Side-chain substitutions in a minibinder against a RapZ C-terminal domain-containing protein

A tryptophan, with its broad indole ring, is the most distinctive residue at this site on a RapZ C-terminal domain-containing protein from Streptomyces. It sits on a target helix, and a 73-residue minibinder meets that helix and the neighbouring strand and loops with two helices of its own. All structures and binding changes described here are computed predictions, with nothing measured in the laboratory.

Target sequence: MTTIRVLSFAYGRAPAPTADLTIDLRALLRNPAADPELRQLTGLDQPVYDHVMNTPGAEWLAVHAVATARGLARETGADVTIAWGCTSGQHRSVSLARASYDLLHAADDRATITHLDVHEPPAPRTDPSPEDGGDLLLVDLDGGRGGPLPDNPR

Starting binder sequence: KMSKEELLRRLRRLKAEFYRQFTAYSNAKLKELKEAGASPEEYEERRALIAKLQAIWQQMMDNIIEKVKREYN

Co-folded model of the target and the binder:
């Protein structure tokens, strides 16, 4: 039985950790640290966790990263590492890592969770404009014309 | 130990199965959003976001498959 490792980390402090799936949340989810009350908390605190997980796209990302990691582990027979990154490594990445771990635990998968940067000094700055180095490739989807998504890949 | 060709077949099958499963999940969530009273604008914003995320996921799966083609022996 394989283990799925879930990491959270900050971009820009050290090189991103080695992982099979690395998800850069900086351009995908709103930065909670813009709210002064949330800035001094982390994704280990319920107000931050709730804020992040109520953001459109957050649940989708957690569900699909977990499903992908489970499928890869099954098909390769190897351990799989998911790494969630954001600017401070304290809000979005910690929250997504927790959500991922909870999904794995609920499915009785062998899993671990590590927050690499959650206890660094408070993040005094706002999130910068989206960076080119952390973004996933944006793709035009010809089938996205206001109806349900197509059943077959293009 | 599995051959490279067998692993690639499994990963391509996995990608296709996930595409179907993720599309069904996404459409169920969009249906829930509409039934909860979302405006046409909110519905379209969510649909477009999900489509973008699904495209990013497809690219991620393609990158994994390409890494196997290049590096698995």
């Amino acid at each position: 039985m394989t283990t799925i490792r879930v990491l959270s980390f900050a971009y820009g402090r050290a090189p991103a950790p080695t992982a099979d799936l690395t998800i850069d949340l900086r351009a995908l989810l709103r930065n909670p640290a813009a709210d002064p009350e949330l800035r001094q908390l982390t994704g280990l605190d319920q107000p931050v966790y709730d804020h992040v997980m109520n953001t459109p796209g957050a649940e989708w990302l957690a569900v699909h990263a977990v499903a992908t990691a489970r499928g890869l582990a099954r098909e390769t027979g190897a351990d799989v590492t998911i790494a969630w990154g954001c600017t401070s490594g304290q809000h979005r990445s910690v929250s997504l890592a927790r959500a991922s771990y909870d999904l794995l635990h609920a499915a009785d998968d062998r899993a671990t969770i590590t927050h690499l940067d959650v206890h660094e000094p408070p993040a005094p700055r706002t999130d910068p404009s989206p960076e080119d180095g952390g973004d996933l490739l944006l793709v035009d989807l010809d089938g996205g014309r206001g109806g349900p998504l197509p059943d077959n890949p293009r | 130990k599995m051959s490279k060709e067998e692993l690639l077949r499994r990963l391509r099958r996995l990608k296709a199965e996930f595409y179907r499963q993720f599309t069904a999940y996404s459409n169920a969530k969009l249906k829930e959003l509409k039934e909860a009273g979302a405006s046409p604008e909110e519905y379209e914003e969510r649909r477009a976001l999900i489509a973008k995320l699904q495209a990013i996921w497809q690219q991620m799966m393609d990158n994994i498959i390409e890494k196997v083609k290049r590096e698995y022996n």

Each trial makes one or more substitutions in the reference, which is the best design so far and begins as the starting binder. Substitutions always refer to binder positions.

Trial 1. Binder Tyr19, in helix 1, hydrogen bonds to the backbone of target Pro150 and rests against Asp151, Asn152 and Pro153 in the target's tail. Binder Gln59, in helix 2, has no steady partner. Is Y19L/Q59H predicted to bring a gain of affinity? Result: No, predicted affinity is essentially unchanged, and the reference stays. Neither new residue engages the target, the binder shifts, and its Arg13 gains a salt bridge with target Glu75. The tyrosine's hold on the tail appears replaceable.

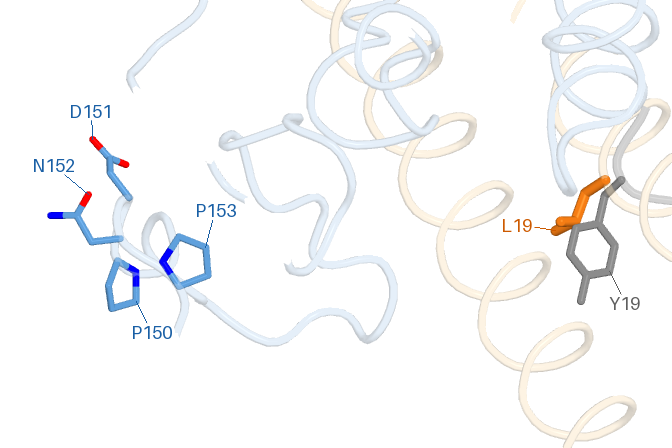
Y19L beside target Pro150, Asp151, Asn152 and Pro153, with the old side chain gray, the new one orange and target residues blue. These views use one predicted model apiece and draw its polar contacts as dashes; the text follows the consensus of the predictions, so the two can differ.

Trial 2. N27F/R47S alters both helices. Binder Asn27 touches target Pro148 and hydrogen bonds to the Leu149 backbone, while binder Arg47 bonds to the backbone of target Gly144 and lies against Gly146 and Gly147. Which word fits this variant's predicted binding: stronger or weaker? Result: Weaker, so the pair is dropped. Neither replacement keeps a lasting contact. In the shifted pose, binder Ile50 leaves target Trp60, although binder Lys67 reaches target Leu141. The lost hydrogen bonds may matter, but neither substitution can be blamed individually.

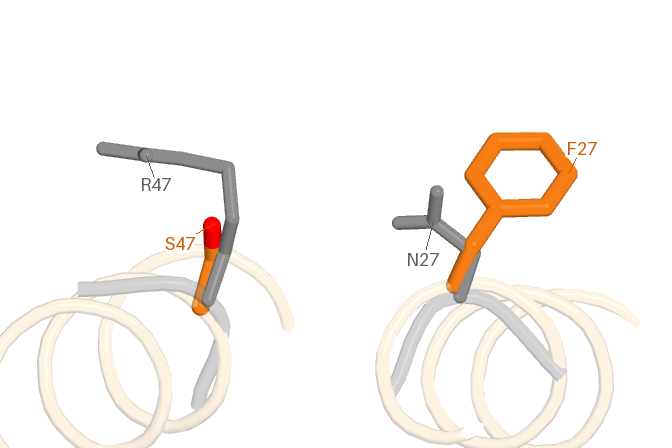
N27F/R47S, with the old binder overlaid on the new pose and no target residue near enough to draw.

Trial 3. Binder Trp57, in helix 2, hydrogen bonds to target Thr68. Is the W57F variant modelled as a stronger or weaker binder than the reference? Result: Stronger in the prediction, and it becomes the reference. Phe57 nestles against target Trp60, Leu61, His64 and Ala65. As the binder repositions, its Phe22 meets target Trp60 and its Met61 meets target Leu72. The smaller ring probably fits this largely nonpolar helix face well enough to outweigh the missing hydrogen bond.

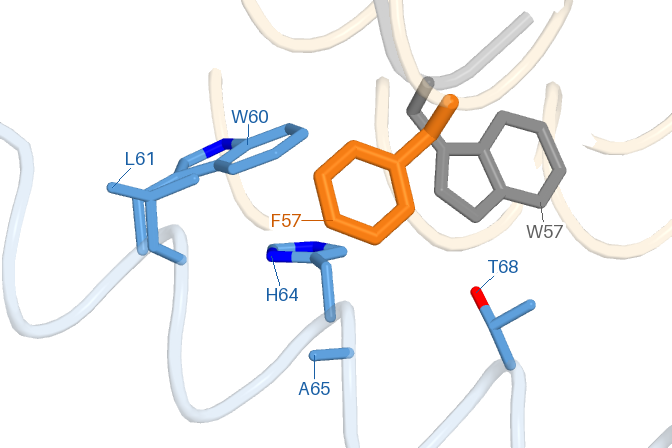
W57F with target Trp60, Leu61, His64, Ala65 and Thr68.

Trial 4. Binder Phe18, in helix 1, lies against target Ala67 and Thr68. In your view, is F18I expected to make the binder stick better? Result: Yes, predicted binding improves, and F18I is carried forward. Ile18 touches target Ala67, and the pose adjusts so that binder Ile56 reaches target Leu28. Binder Phe22 parts from target Ala67, and binder Gln54 and Phe57 from target Trp60. A compact side chain may let the helices settle more comfortably, though the contacts alone do not explain the gain.

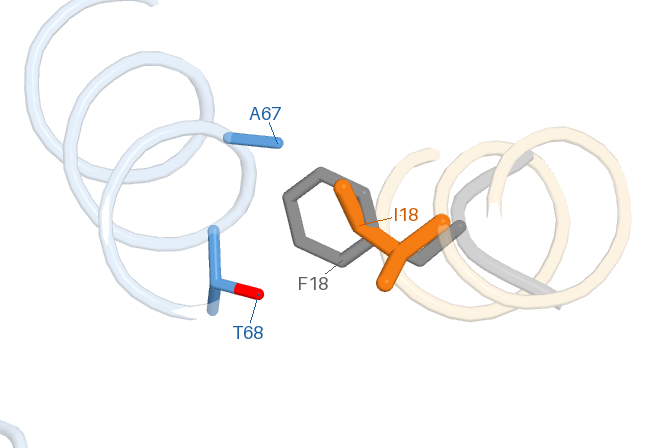
F18I with target Ala67 and Thr68, the old binder overlaid on the new pose.

Trial 5. Binder Ile56, in helix 2, now leans on Leu28 in a target loop. Does I56V reduce predicted binding? Result: No, predicted binding holds, and the reference keeps isoleucine. The shorter valine has no persistent target contact, while binder Phe57 regains target Trp60. This position's contact with Leu28 seems to contribute little.

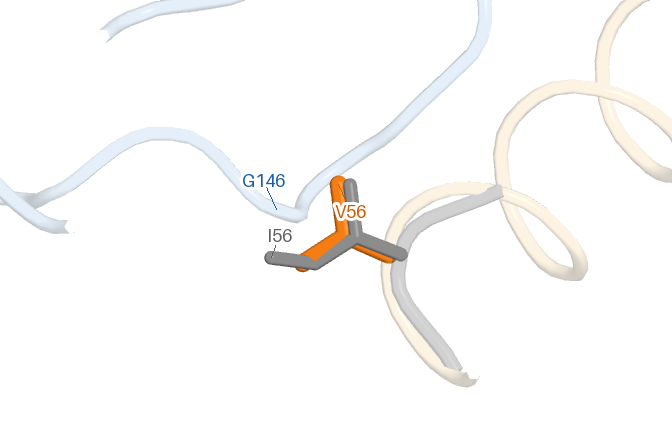
I56V with target Gly146, the old binder overlaid on the new pose.

Trial 6. In the current reference, binder Asn27 in helix 1 no longer holds the target's tail. Is N27V a predicted upgrade for binding? Result: No, it is computed to be a sideways move and is not kept. Valine also finds no regular partner. The pose changes, with binder Ile18 gaining contact with target His64 and binder Tyr25 losing it. A position out of steady contact plausibly has little reason to prefer either residue.

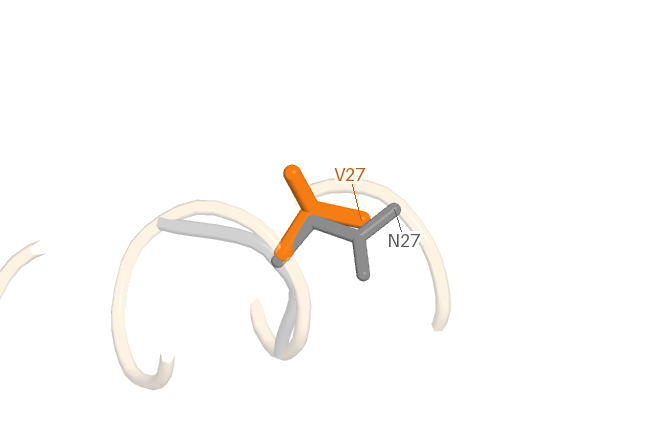
N27V, with the old binder overlaid on the new pose and no target residue near enough to draw.

Trial 7. Binder Phe22, in helix 1, sits against target Trp60 and His64, whereas binder Tyr43, in helix 2, makes no sustained contact. Does F22E/Y43Q give a predicted gain of affinity? Result: Yes, computed affinity improves, and both substitutions enter the reference. Glu22 keeps the same neighbours, and Gln43 stays unengaged. Target Glu59 gains packing from binder Tyr25 and a salt bridge with binder Lys29, while binder Gln54 takes over from Ile50 against target Trp60. Glutamate may lay its methylene groups against the rings while keeping its tip in water, but this trial cannot divide the credit between the substitutions.

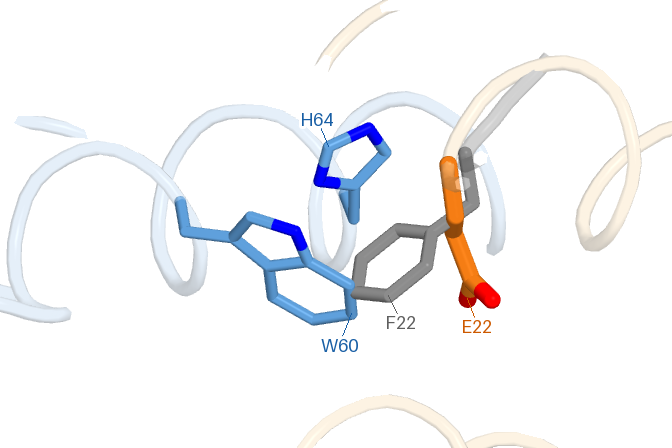
F22E with target Trp60 and His64.

Trial 8. Binder Ser26, in helix 1, hydrogen bonds to target Trp60. Pick the word for the S26Y variant's modelled binding: stronger or weaker? Result: Weaker by prediction, so serine stays. Tyr26 lies against target Trp60 and His64 without that bond. Packing is lost between binder Tyr25 and target Glu59 and between binder Leu53 and target Leu28, although binder Arg13 pairs with target Glu75. The likely cost is a missing hydrogen bond together with a bulky ring that disturbs nearby packing.

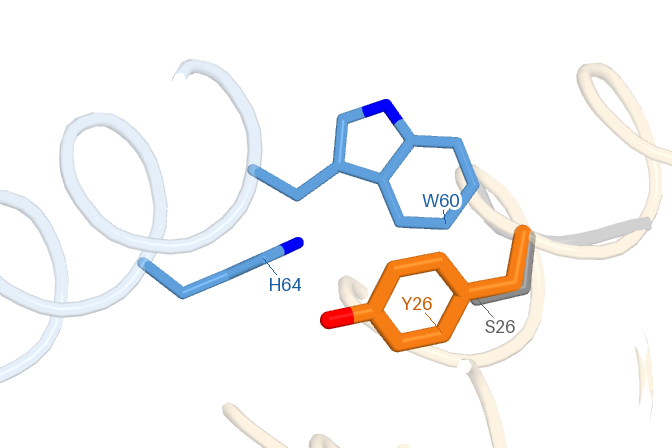
S26Y with target Trp60 and His64, the old binder overlaid on the new pose.

Trial 9. E22Q removes the charge from binder Glu22, which lies beside target Trp60 and His64. Is this variant predicted to be a stronger or weaker binder than the reference? Result: Neither, it is modelled as about on par, and Glu22 remains. Glutamine touches the same rings, binder Phe57 adds target Thr68, and binder Tyr25 loses its packing against target Glu59. A negative charge seems unnecessary at position 22.

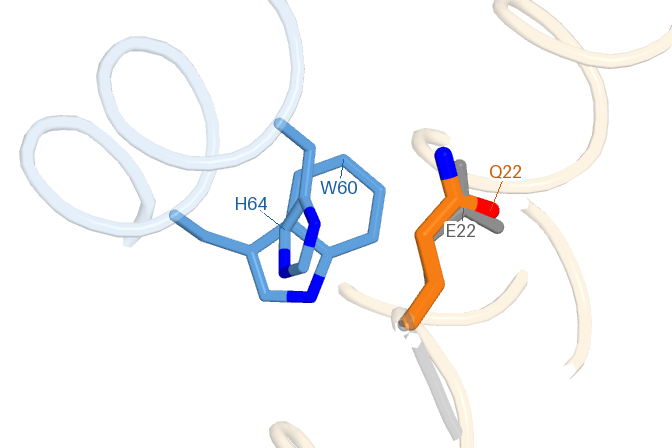
E22Q with target Trp60 and His64.

Trial 10. Binder Met60, in helix 2, reaches Leu21 and Ile23 on a target strand. Would you expect M60L to make the modelled binder stick better? Result: No, predicted binding stays roughly where it is, and methionine is retained. Leucine keeps target Leu21 but not Ile23, and binder Tyr25 no longer rests against target Glu59. Methionine's extra reach appears dispensable.

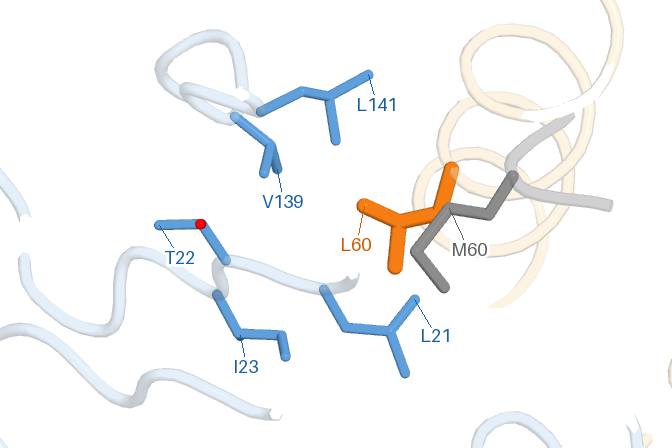
M60L with target Leu21, Thr22, Ile23, Val139 and Leu141.

Trial 11. Binder Leu53, in helix 2, fits among target Leu28, Trp60 and Leu61. Does L53M reduce computed binding? Result: No, it holds in the prediction, and the reference is unchanged. Methionine keeps target Trp60 and Leu61 and trades Leu28 for Gly57, while binder Leu7 picks up target Thr76. This hydrophobic patch apparently accepts another nonpolar side chain of similar size.

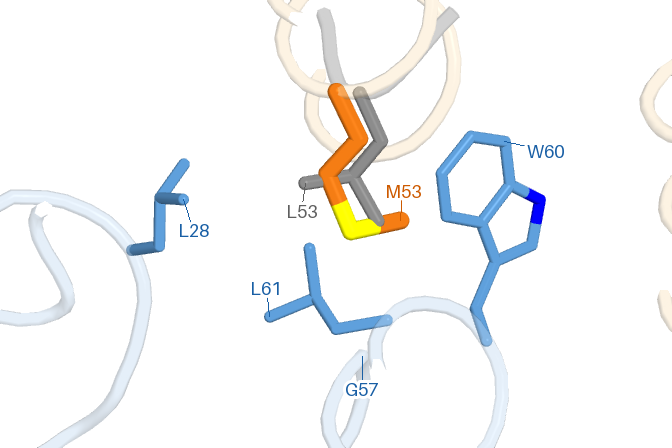
L53M with target Leu28, Gly57, Trp60 and Leu61.

Trial 12. E22R/M60K puts positive charges in place of binder Glu22, beside target Trp60 and His64, and binder Met60, beside target Leu21 and Ile23. Is it an upgrade in predicted binding? Result: No, the prediction is a sideways move, and neither is adopted. Both new residues keep those neighbours, and Lys60 adds a hydrogen bond to the backbone of target Thr22. Elsewhere, binder Arg10 loses its salt bridge to target Glu75, binder Ile18 leaves target Ala67, and binder Tyr25 loses its hydrogen bond to target Glu59. Binder Glu17 also approaches the like-charged target Glu75. The long carbon stems probably preserve local packing, and gains and losses may cancel.

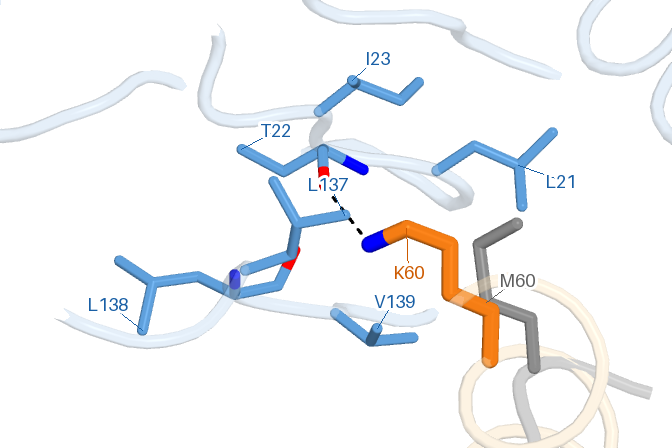
M60K with target Leu21, Thr22, Ile23, Leu137, Leu138 and Val139.

Trial 13. Binder Gln54, in helix 2, flanks target Trp60. Is Q54V predicted to be a gain-of-affinity substitution? Result: No, modelled affinity is about the same, so glutamine stays. Valine touches the same tryptophan, with no contact changes elsewhere. This suggests that the glutamine's amide has no special role here.

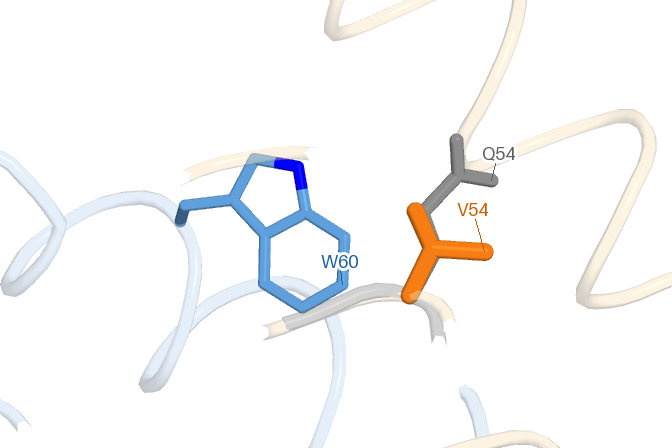
Q54V with target Trp60.

Trial 14. K69E reverses the charge of binder Lys69, which sits late in helix 2 without a stable target contact. Which describes the variant's predicted binding: stronger or weaker? Result: Neither, it is computed to be about equal, and lysine is kept. Glu69 is similarly unengaged, although binder Arg13 forms a salt bridge with target Glu75. Charge at this position outside the interface probably matters little.

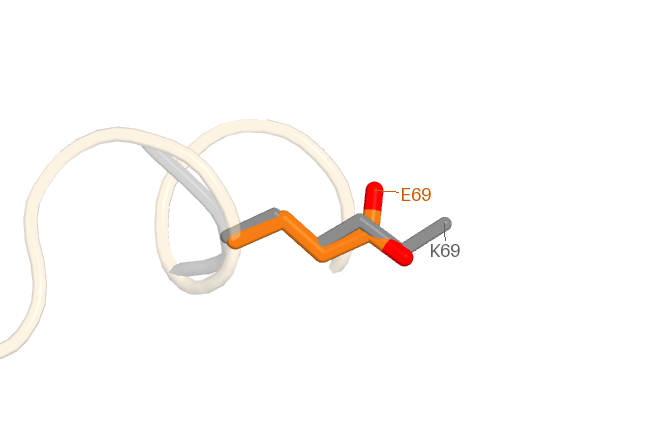
K69E, with the old binder overlaid on the new pose and no target residue near enough to draw.

Trial 15. Binder Ile50, in helix 2, only grazes target Trp60. Is the I50M variant expected to bind more strongly or more weakly than the reference? Result: Neither, it is predicted to be on par and is set aside. Methionine makes fuller contact with Trp60, and binder Leu53 meets target Gly57, but binder Lys52 loses its hydrogen bond to the backbone of target Ala27. The added packing may merely offset that loss.

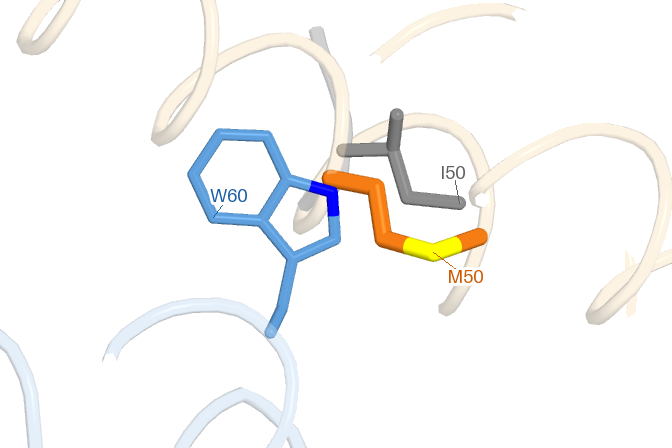
I50M with target Trp60, the old binder overlaid on the new pose.

Trial 16. E22I places a branched, nonpolar residue where binder Glu22 meets target Trp60 and His64. What is your view: does it help the binder stick in the prediction? Result: No, predicted binding gets worse, and glutamate stays. Isoleucine touches both rings, and binder Ile50 even gains contact with target Trp60, so the contacts do not account for the decline. With glutamine tolerated, and arginine too alongside M60K, the position seems to prefer a flexible side chain with a polar end.

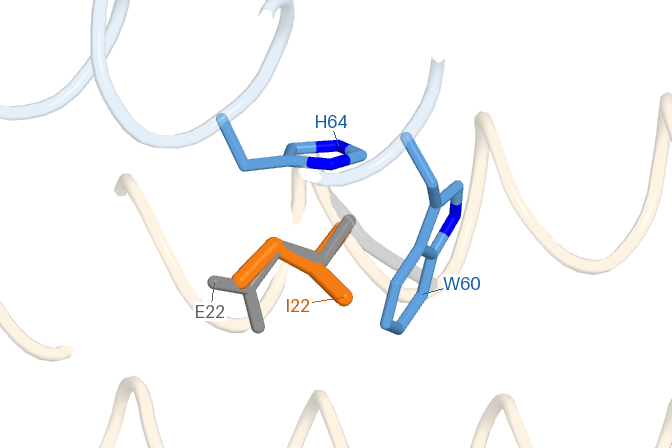
E22I with target Trp60 and His64, the old binder overlaid on the new pose.

Trial 17. I56L moves the branch point of binder Ile56, the helix 2 residue resting on target Leu28. Does it reduce modelled binding? Result: No, predicted binding holds level, and the reference stands. Leucine contacts target Val139 instead, and binder Leu7 reaches target Thr76. Together with I56V, this suggests a position that accepts several aliphatic shapes.

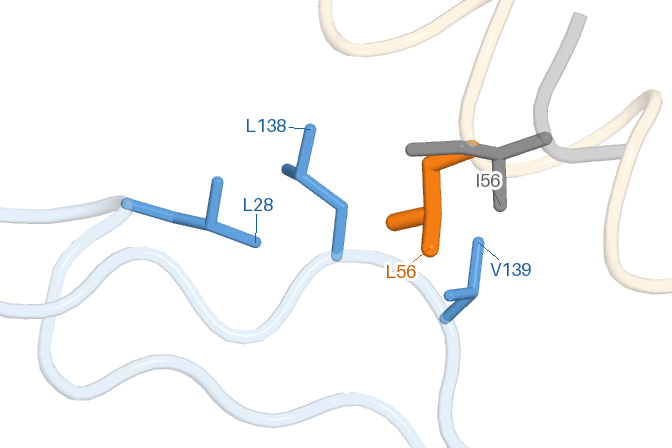
I56L with target Leu28, Leu138 and Val139.

Trial 18. L53E introduces a carboxylate where binder Leu53 contacts target Leu28, Trp60 and Leu61. Is it a predicted upgrade over the reference? Result: No, it is a downgrade in computed binding, and leucine is retained. Glu53 stays by target Trp60 and Leu61 but loses Leu28. Binder Ser26 still touches target Trp60 but without its hydrogen bond, and binder Tyr25 loses packing against target Glu59 and His64. Since methionine is tolerated, the likely problem is the cost of drawing a charge out of water into a hydrophobic patch.

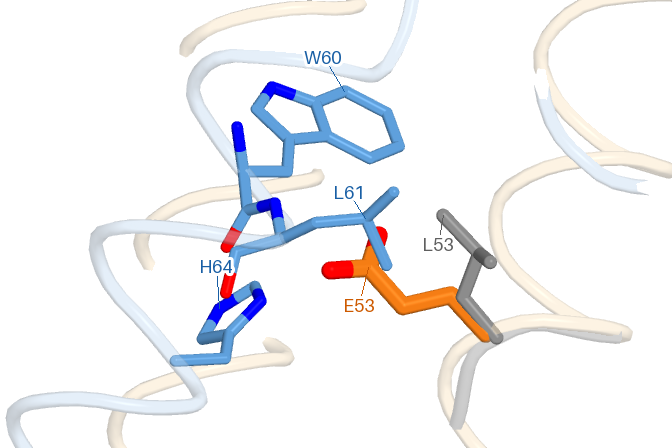
L53E with target Trp60, Leu61 and His64, the old binder overlaid on the new pose.

The best design overall is the variant from trial 7, carrying F18I/F22E/Y43Q/W57F. Its predicted binding is far better than that of the starting binder, and its interface is modelled with confidence.

Final binder sequence: KMSKEELLRRLRRLKAEIYRQETAYSNAKLKELKEAGASPEEQEERRALIAKLQAIFQQMMDNIIEKVKREYN

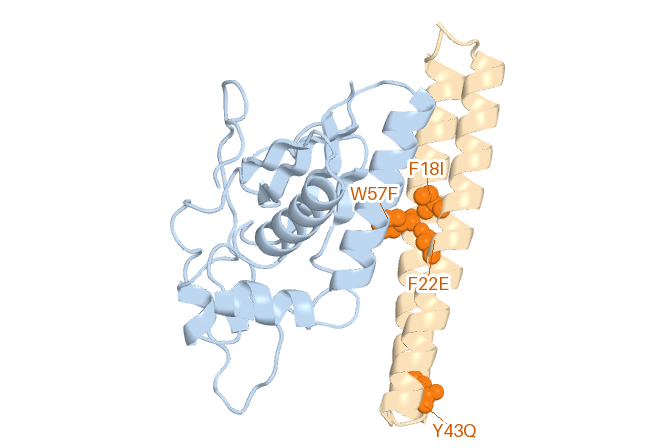
The whole final complex, with the target pale blue, the binder pale orange and the side chains of F18I/F22E/Y43Q/W57F as orange spheres.

The predictions favor a binder that surrounds target Trp60 and follows its helix with nonpolar side chains of moderate size. On binder helix 2, phenylalanine is preferred to tryptophan at position 57, against target Trp60, Leu61, His64 and Ala65, and leucine or methionine suits position 53. On helix 1, they favor isoleucine over phenylalanine at position 18, a small hydrogen-bonding serine at 26, and a flexible polar residue such as glutamate or glutamine at 22.

Around this core, binder Tyr25 and Lys29 engage target Glu59, binder Arg10 and Glu17 form salt bridges with target Glu75 and Arg74 respectively, and binder Leu14, Met61 and Ile64 gather around target Leu72. These binder positions are never varied, so their importance is inferred from the modelled structure alone. Binder positions 50, 54, 56, 60 and 69 accept the alternatives tried without a predicted gain.

The predictions disfavor glutamate at binder position 53, a bulky tyrosine at 26, isoleucine at 22 and, in the starting binder, the N27F/R47S pair. They also give little reason to choose a side chain merely because it adds a contact, since its size and polarity must suit the surface it meets.